The starting design was an 81-residue helical minibinder directed at a DUF1064 domain-containing protein. All structures and binding outcomes described here were computed, and none was measured.

Target sequence: MNATEAKFANYLRGLEITGEILWWRHEGIKLQLADNTTLNVDFNVMYADGLLVMIDVKGAKAIIEEDAKVKMKVAAEQFPFVFRYAFPRQKKDGGGWIIEEI

Starting binder: MKNKIDSIIQILENLIEPFKEEDSPEAKEILKKLEDKLEKFKKKKKNGESIEKELIREYGFLIVESFKFFKSEFNFLNIEQ

The two are predicted to dock like this:
Amino acid sequence: MNATEAKFANYLRGLEITGEILWWRHEGIKLQLADNTTLNVDFNVMYADGLLVMIDVKGAKAIIEEDAKVKMKVAAEQFPFVFRYAFPRQKKDGGGWIIEEI
Amino acid sequence: MKNKIDSIIQILENLIEPFKEEDSPEAKEILKKLEDKLEKFKKKKKNGESIEKELIREYGFLIVESFKFFKSEFNFLNIEQ
């Protein structure tokens, strides 16, 4: 787990305490998209309404590579999960996390 | 590639297999829930029906319940492997 993922895990722990999420795991679910092609999303999160969300964490939006975007889009079409990116909001803008749906 | 209902069915089939080897009442209860859900999704596939949000929510809860029982990682397969 890298430093950005560790910070996101702490954020999820806070959401779990408040009851906004019911369950989370770091890299608990691996999805096979095709032969020899898998996607291991950073976090698996169940929100209080029962929505099971796969969240990939990045240090900034600009560093998301095109092949990573393609894998996430393919997964979103094949699996009944919600797929999102998370990246830090700068402290000058209030901090926290920006969560974007795929 | 494949549609979401095919993935749902494949995941349920994958989840069912390890529960068949468990004898505990908890495992048998989860297995029954998985089998009931699998039958529902198979019927929807056969009939060309859309999938309600409530059914997807129940499916998600069942995945998490299965995860909590085994406390292990799951690999979900694309059915067009």

The binder sat on the target with two helices. From helix 1, Lys4, Ser7, Ile8 and Ile11 met the target stretch from Glu77 to Phe81, where a helix runs into a loop. From helix 3, Phe61, Ile63, Val64, Phe67 and Lys68 covered a largely hydrophobic patch including target strand residues Leu22, Trp23, Met46 and Leu52. Each variant was compared with the reference, the best design up to that point.

## Variant 1: Ser7Thr + Asn78Tyr

Binder Ser7 hydrogen-bonded to the backbone of target Gln78 and rested against Phe79, while Asn78, in the binder's tail loop, had no lasting contact. Predicted affinity was essentially unchanged, and the reference stayed. Thr7, which also has a hydroxyl, kept the bond and reached target Pro80, and Tyr78 bonded to target Gln32. Losses elsewhere, including binder Ile11's contact with target Phe79, may have offset these gains.

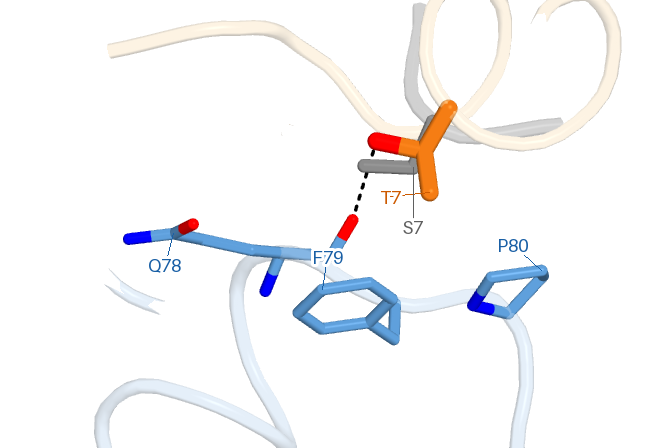
Ser7Thr beside target Gln78, Phe79 and Pro80, with the old side chain gray, the new one orange and the target's residues blue. The close-ups each come from a single predicted structure, whose polar contacts are dashed; only those that persist from model to model count as bonds in the text.

## Variant 2: Glu73Ala + Leu77Lys

Neither Glu73 in helix 3 nor Leu77 in the tail touched the target consistently. Predicted affinity fell, and both swaps were dropped. The new residues made no steady contact either, so the contacts left this result unexplained.

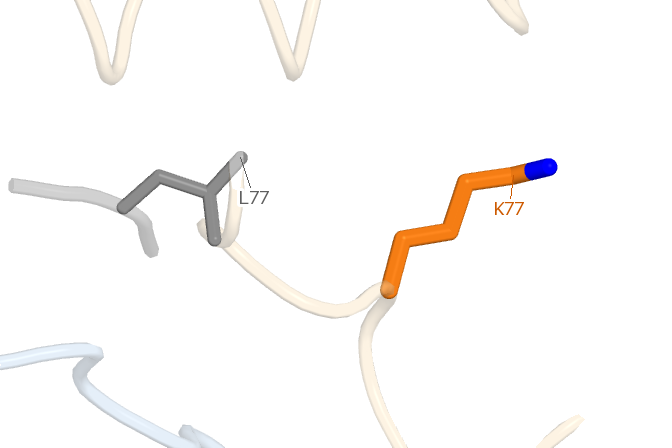
Leu77Lys, with the old binder laid onto the new pose and no target residue near enough to draw.

## Variant 3: Gly60Leu + Phe76Glu

Gly60 in helix 3 only grazed target Met46 and Leu52, and the tail's Phe76 brushed target Lys30. Predicted affinity rose, making this variant the reference. Leu60 nestled against target Leu52 and Phe81, while binder Ile63 gave up Leu52 and Glu76 had no regular partner. Leucine plausibly filled hydrophobic space that glycine had left empty, and it also favors a helix, though neither swap was tested alone.

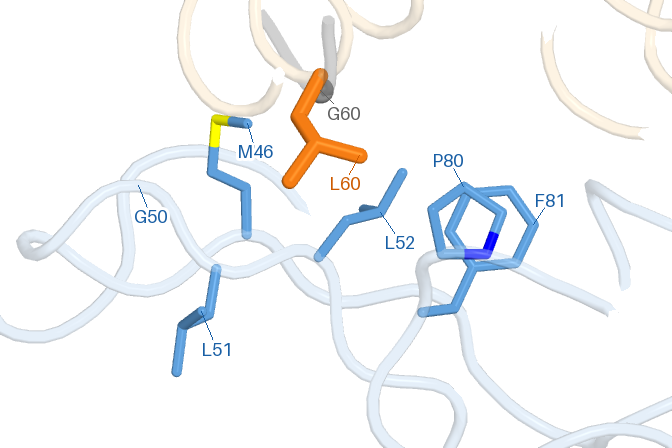
Gly60Leu among target Met46, Leu52, Pro80 and Phe81.

## Variant 4: Phe67Leu + Glu76Ser

Phe67 in helix 3 lay against target Trp23, Gly28 and Ile29, whereas Glu76 had no stable contact. Predicted affinity was higher, and both swaps passed into the new reference. Leu67 retained Trp23 and Ile29, Ser76 skimmed target Gly28 and Lys30, and binder Val64 gained target Leu52. The smaller hydrophobic side chain may have let the helix settle better, but its share could not be separated from serine's.

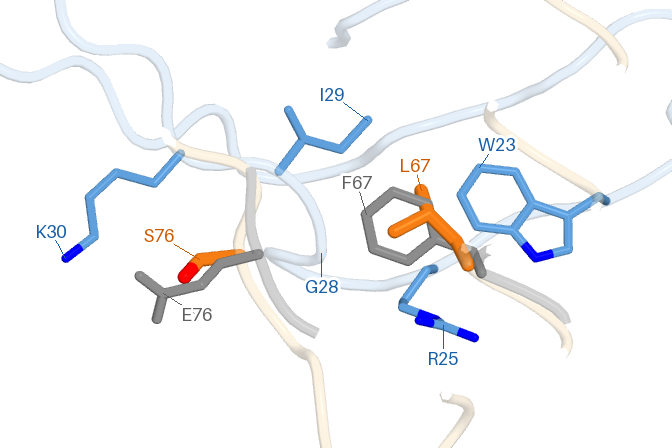
Phe67Leu + Glu76Ser near target Trp23, Gly28, Ile29 and Lys30.

## Variant 5: Phe74Glu + Ser76Glu

In the tail, Phe74 had no persistent target contact and Ser76 lightly touched target Gly28 and Lys30. Predicted affinity held level, so the reference was kept. Glu76 leaned on Lys30, and Glu74 found no partner. This tolerance for glutamate at 76 hinted that Leu67 had mattered more in the previous gain, although Phe74Glu clouded the comparison.

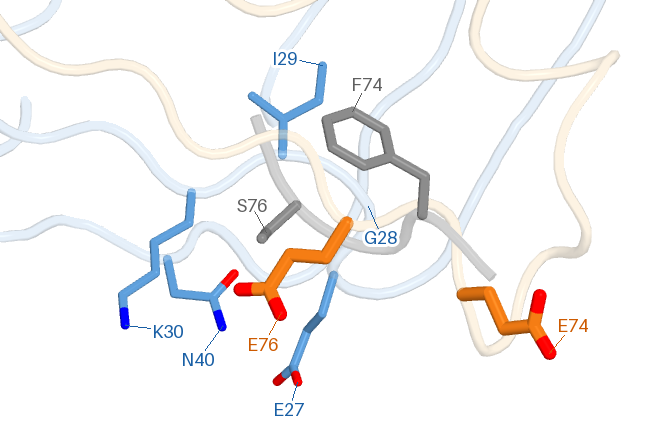
Phe74Glu + Ser76Glu near target Glu27, Gly28, Ile29 and Lys30.

## Variant 6: Ser7Glu + Val64Ala

Ser7 bonded to the backbone of target Gln78, and Val64 sat among target Trp23, Met46 and Leu52. Predicted affinity fell sharply, and the pair was discarded. The binder could no longer be placed reliably, so no new contacts could be read. Alanine may have left a hydrophobic gap, while glutamate lacked the hydroxyl with which serine can donate a hydrogen bond.

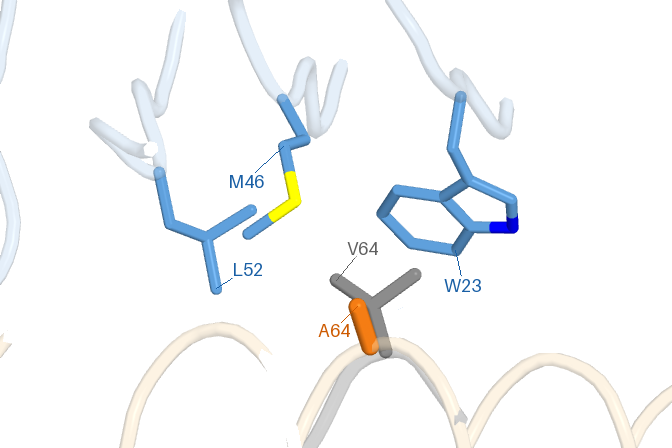
Val64Ala near target Trp23, Met46 and Leu52, with the variant laid onto the earlier design's pose.

## Variant 7: Tyr59Arg + Phe61Lys

In helix 3, Tyr59 rested on target Pro80, and Phe61 covered target Leu22, Met46 and Gly50. Predicted affinity was far lower, leaving the reference in place. No dependable binding arrangement emerged. Both swaps replaced an aromatic ring with a positive charge facing nonpolar surface, and either could have been costly.

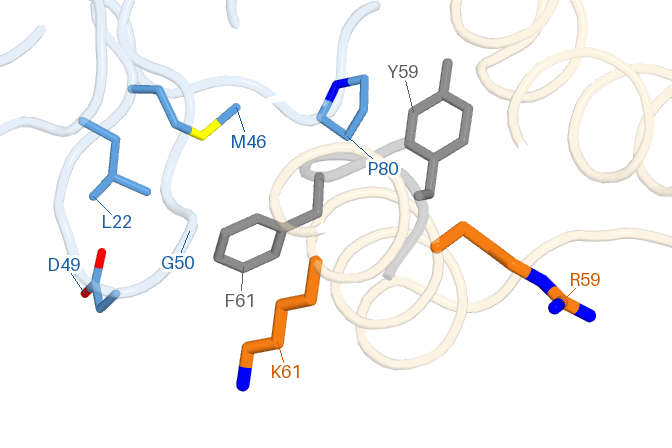
Tyr59Arg + Phe61Lys with target Leu22, Met46, Gly50 and Pro80.

## Variant 8: Ile8Leu + Arg57Trp

Ile8 in helix 1 touched target Pro80, and Arg57 in helix 3 by now hydrogen-bonded to the backbone of target Asp49. A large fall in predicted affinity ruled the pair out. The binder's position became uncertain. A rigid tryptophan probably could not reproduce arginine's long polar reach, though even the modest change of shape at position 8 might have contributed.

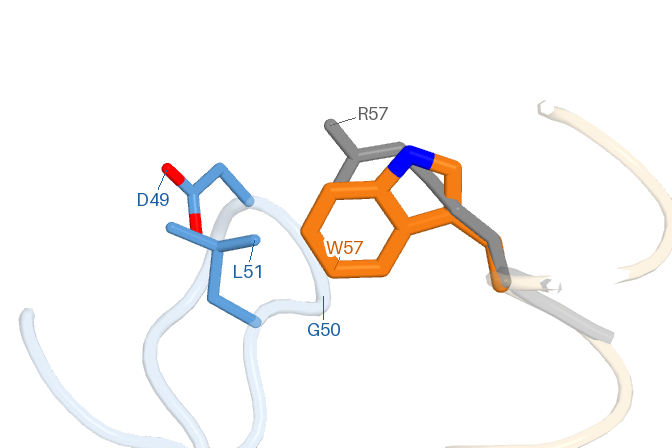
Arg57Trp near target Asp49, Gly50 and Leu51, with the variant laid onto the earlier design's pose.

## Variant 9: Ile11Thr + Leu77Phe

Ile11 in helix 1 contacted target Phe79 and Phe81. In this reference, Leu77 lay against target Ile29 and shared a backbone-to-backbone hydrogen bond with target Lys30. Predicted affinity fell steeply, and neither swap was kept. The binder shifted, both new residues lacked steady contact, and binder Val64 lost target Leu52. Threonine was probably too small and polar for the two aromatic rings, and phenylalanine may have dislodged the tail.

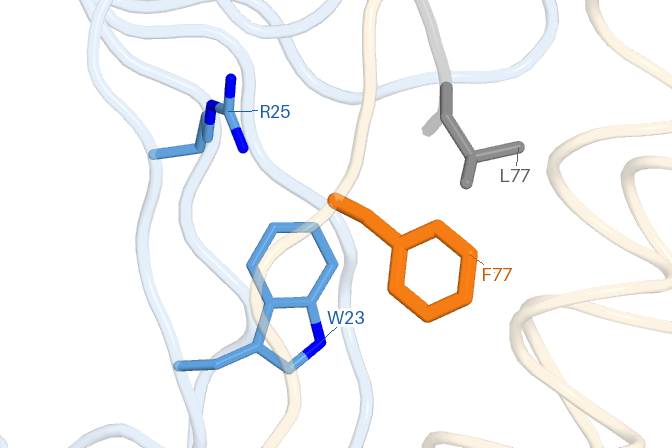
Leu77Phe near target Trp23 and Arg25, with the old binder laid onto the new pose.

## Variant 10: Val64Trp + Lys68Ile

Val64 contacted target Trp23, Met46 and Leu52, and Lys68, a helical turn along, also lay on Trp23. Predicted affinity was much lower, so the reference stood. Ile68 kept Trp23, and Trp64 reached target Leu22, Trp23 and Met46 but not Leu52. Binder Leu60, Phe61 and Ile63 lost target Leu52, Leu22 and Phe81 respectively, suggesting that the large ring propped the helix away from the surface.

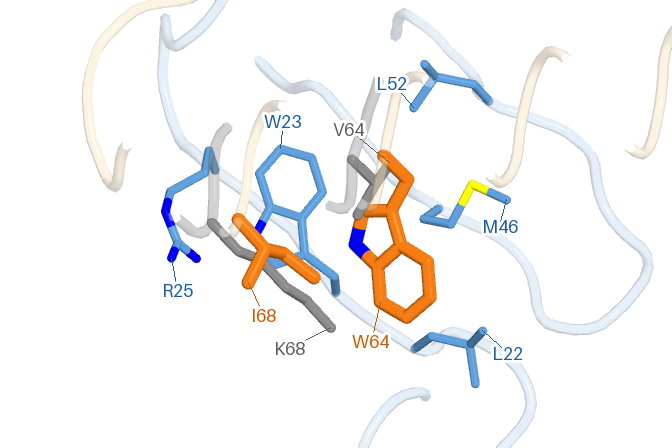
Val64Trp + Lys68Ile against target Leu22, Trp23, Met46 and Leu52.

## Variant 11: Arg57Asn + Leu60Ser

Arg57 bonded to the backbone of target Asp49, and Leu60 bridged target Leu52 and Phe81. Predicted affinity fell, and the swaps were set aside. Asn57 merely brushed target Asp49 and Gly50, while Ser60 held only Leu52. Binder Ile56 gained target Pro80, but Val64 lost Leu52. Both replacements seemed too short to do their predecessors' work.

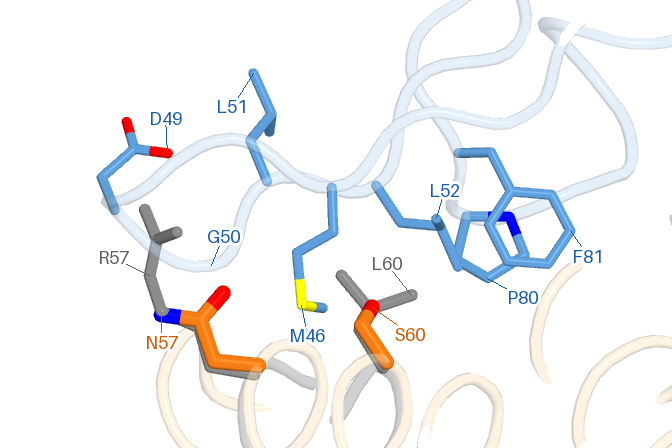
Arg57Asn + Leu60Ser near target Asp49, Gly50, Leu52 and Phe81.

## Variant 12: Val64Gln + Leu67Thr

Val64 and Leu67 shared target Trp23, with the valine also meeting target Met46 and Leu52, and the leucine target Ile29. The reference remained, since predicted affinity was far lower. Modelling gave no trustworthy placement. Burying polar groups on this patch would probably have cost them their bonds to water with little in return.

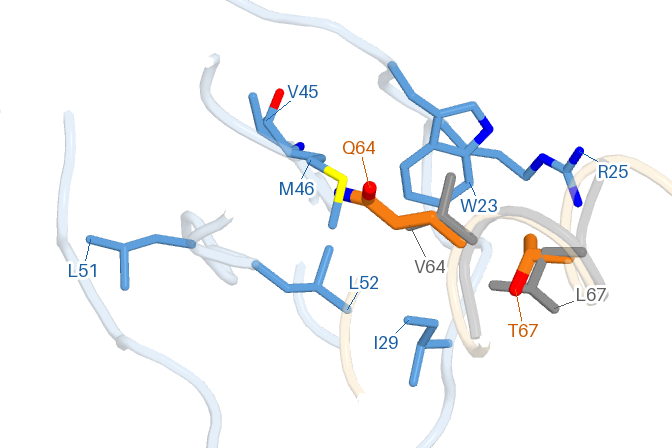
Val64Gln + Leu67Thr near target Trp23, Ile29, Met46 and Leu52, with the variant laid onto the earlier design's pose.

## Variant 13: Arg57Glu + Leu60Ile

Arg57 reached the backbone of target Asp49, while Leu60 lay against target Leu52 and Phe81. Predicted affinity fell a long way, and neither swap survived. How the variant sat could not be established. Glutamate could not donate arginine's hydrogen bond and may have been repelled by Asp49. Isoleucine, branching nearer the backbone than leucine, may also have fitted poorly.

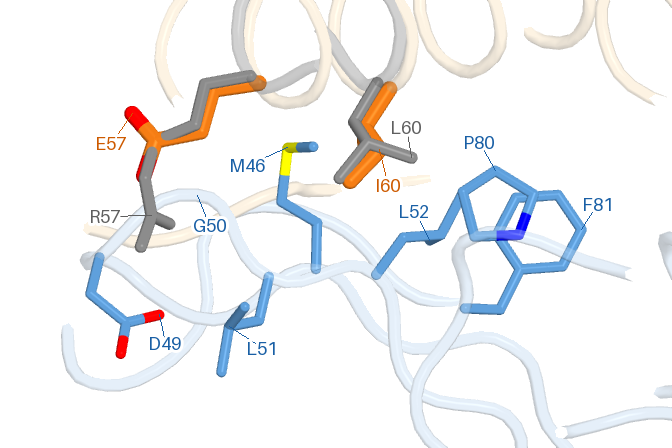
Arg57Glu + Leu60Ile near target Asp49, Leu52 and Phe81, with the variant laid onto the earlier design's pose.

## Variant 14: Lys4Glu + Asn78Tyr

Binder Lys4 hydrogen-bonded to the backbone of target Ala76 and Phe79 and lay along Glu77 to Phe79. Binder Asn78 now bonded to target Gln32. Predicted affinity was markedly lower, and the reference was retained. Glu4 only skimmed target Gln78 and Pro80, and Tyr78 lay on target Lys30 instead of Gln32. Binder Arg57 lost its backbone bond, and Val64 lost target Leu52.

The charge reversal was the likelier cause, because the end of a helix presents carbonyl oxygens that suit lysine and disfavor glutamate. Asn78Tyr had also been tolerated in variant 1, though with a different reference and companion swap.

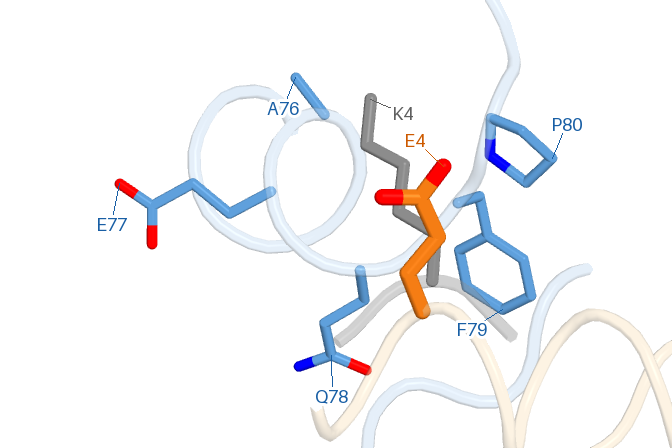
Lys4Glu beside the target stretch from Ala76 to Pro80.

## Variant 15: Leu60His + Ile79Asp

Leu60 contacted target Leu52 and Phe81, and the tail's Ile79 grazed target Gln32 and Phe79. Predicted affinity was lower, so the pair was not carried forward. His60 kept both partners, added target Leu51, and bonded to the backbone of target Leu52 and Pro80. Binder Ile63 regained Leu52, while Asp79 had no steady contact. The richer contacts did not explain the fall, though burying a polar ring may have cost more than its bonds returned.

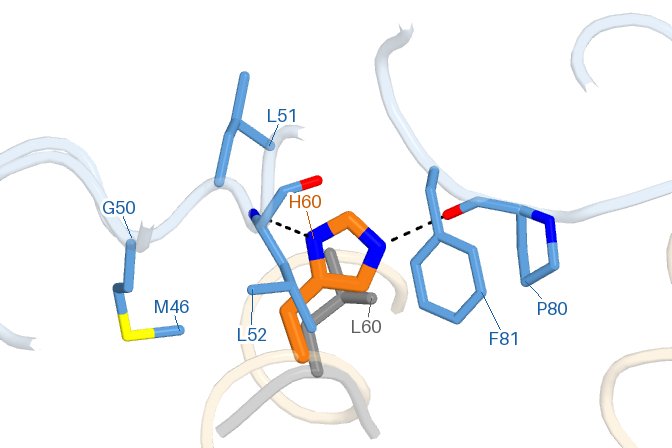
Leu60His among target Leu51, Leu52, Pro80 and Phe81.

## Variant 16: Ile56Trp + Lys71Ala

In helix 3, Ile56 had no consistent target contact, and Lys71 only just reached target Arg25. Predicted affinity fell heavily, and the reference stayed. Trp56 met target Pro80, and Ala71 still brushed Arg25. These contacts offered no clear reason for so large a loss.

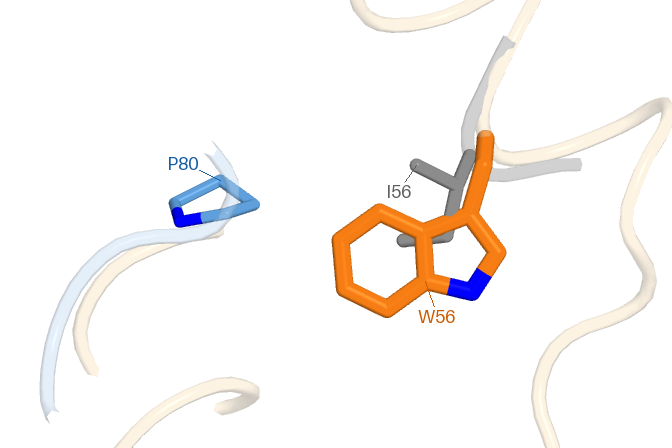
Ile56Trp beside target Pro80.

## The final design

The best design was variant 4, which differed from the start by Gly60Leu + Phe67Leu + Phe76Ser. Its predicted affinity was far higher than the starting design's, and its interface was modelled with confidence.

Final binder: MKNKIDSIIQILENLIEPFKEEDSPEAKEILKKLEDKLEKFKKKKKNGESIEKELIREYLFLIVESLKFFKSEFNSLNIEQ

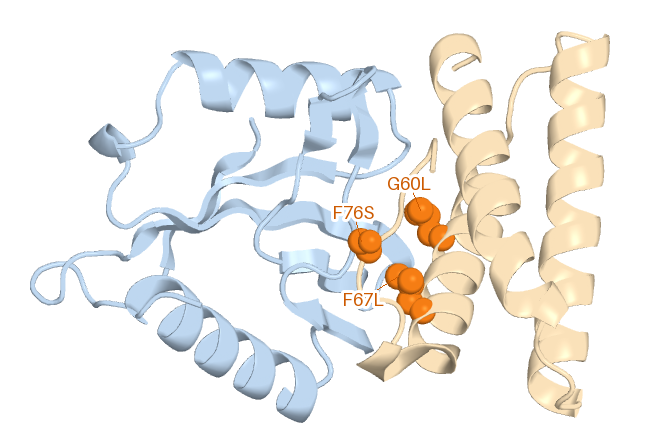
The whole final complex, with the target pale blue, the binder pale orange and the side chains that differ from the start as orange spheres.

## What the target wanted

Because swaps came in pairs, the preferences at single positions remained inferences. The predictions favored a well-fitted hydrophobic face on binder helix 3: leucine at 60 against target Leu52 and Phe81, compact valine at 64 among target Trp23, Met46 and Leu52, and leucine at 67 against target Trp23 and Ile29. Aromatic Tyr59 and Phe61 flanked this core, while binder Ile8 and Ile11 covered the target loop from Phe79 to Phe81.

Around the edge, the predictions favored hydrogen-bond donors facing the target backbone: lysine at binder position 4, serine or threonine at 7, and arginine at 57. The tail appeared tolerant at 74 and 76, but both variants that replaced Leu77 had lower predicted affinity.

The changes to avoid, on these predictions, were acidic residues at 4, 7 or 57, polar or charged residues on the hydrophobic face, and either shrinking or greatly enlarging position 64. Added contacts alone were a poor guide, since predicted affinity was highest when side chains matched the size and polarity of the surface they faced.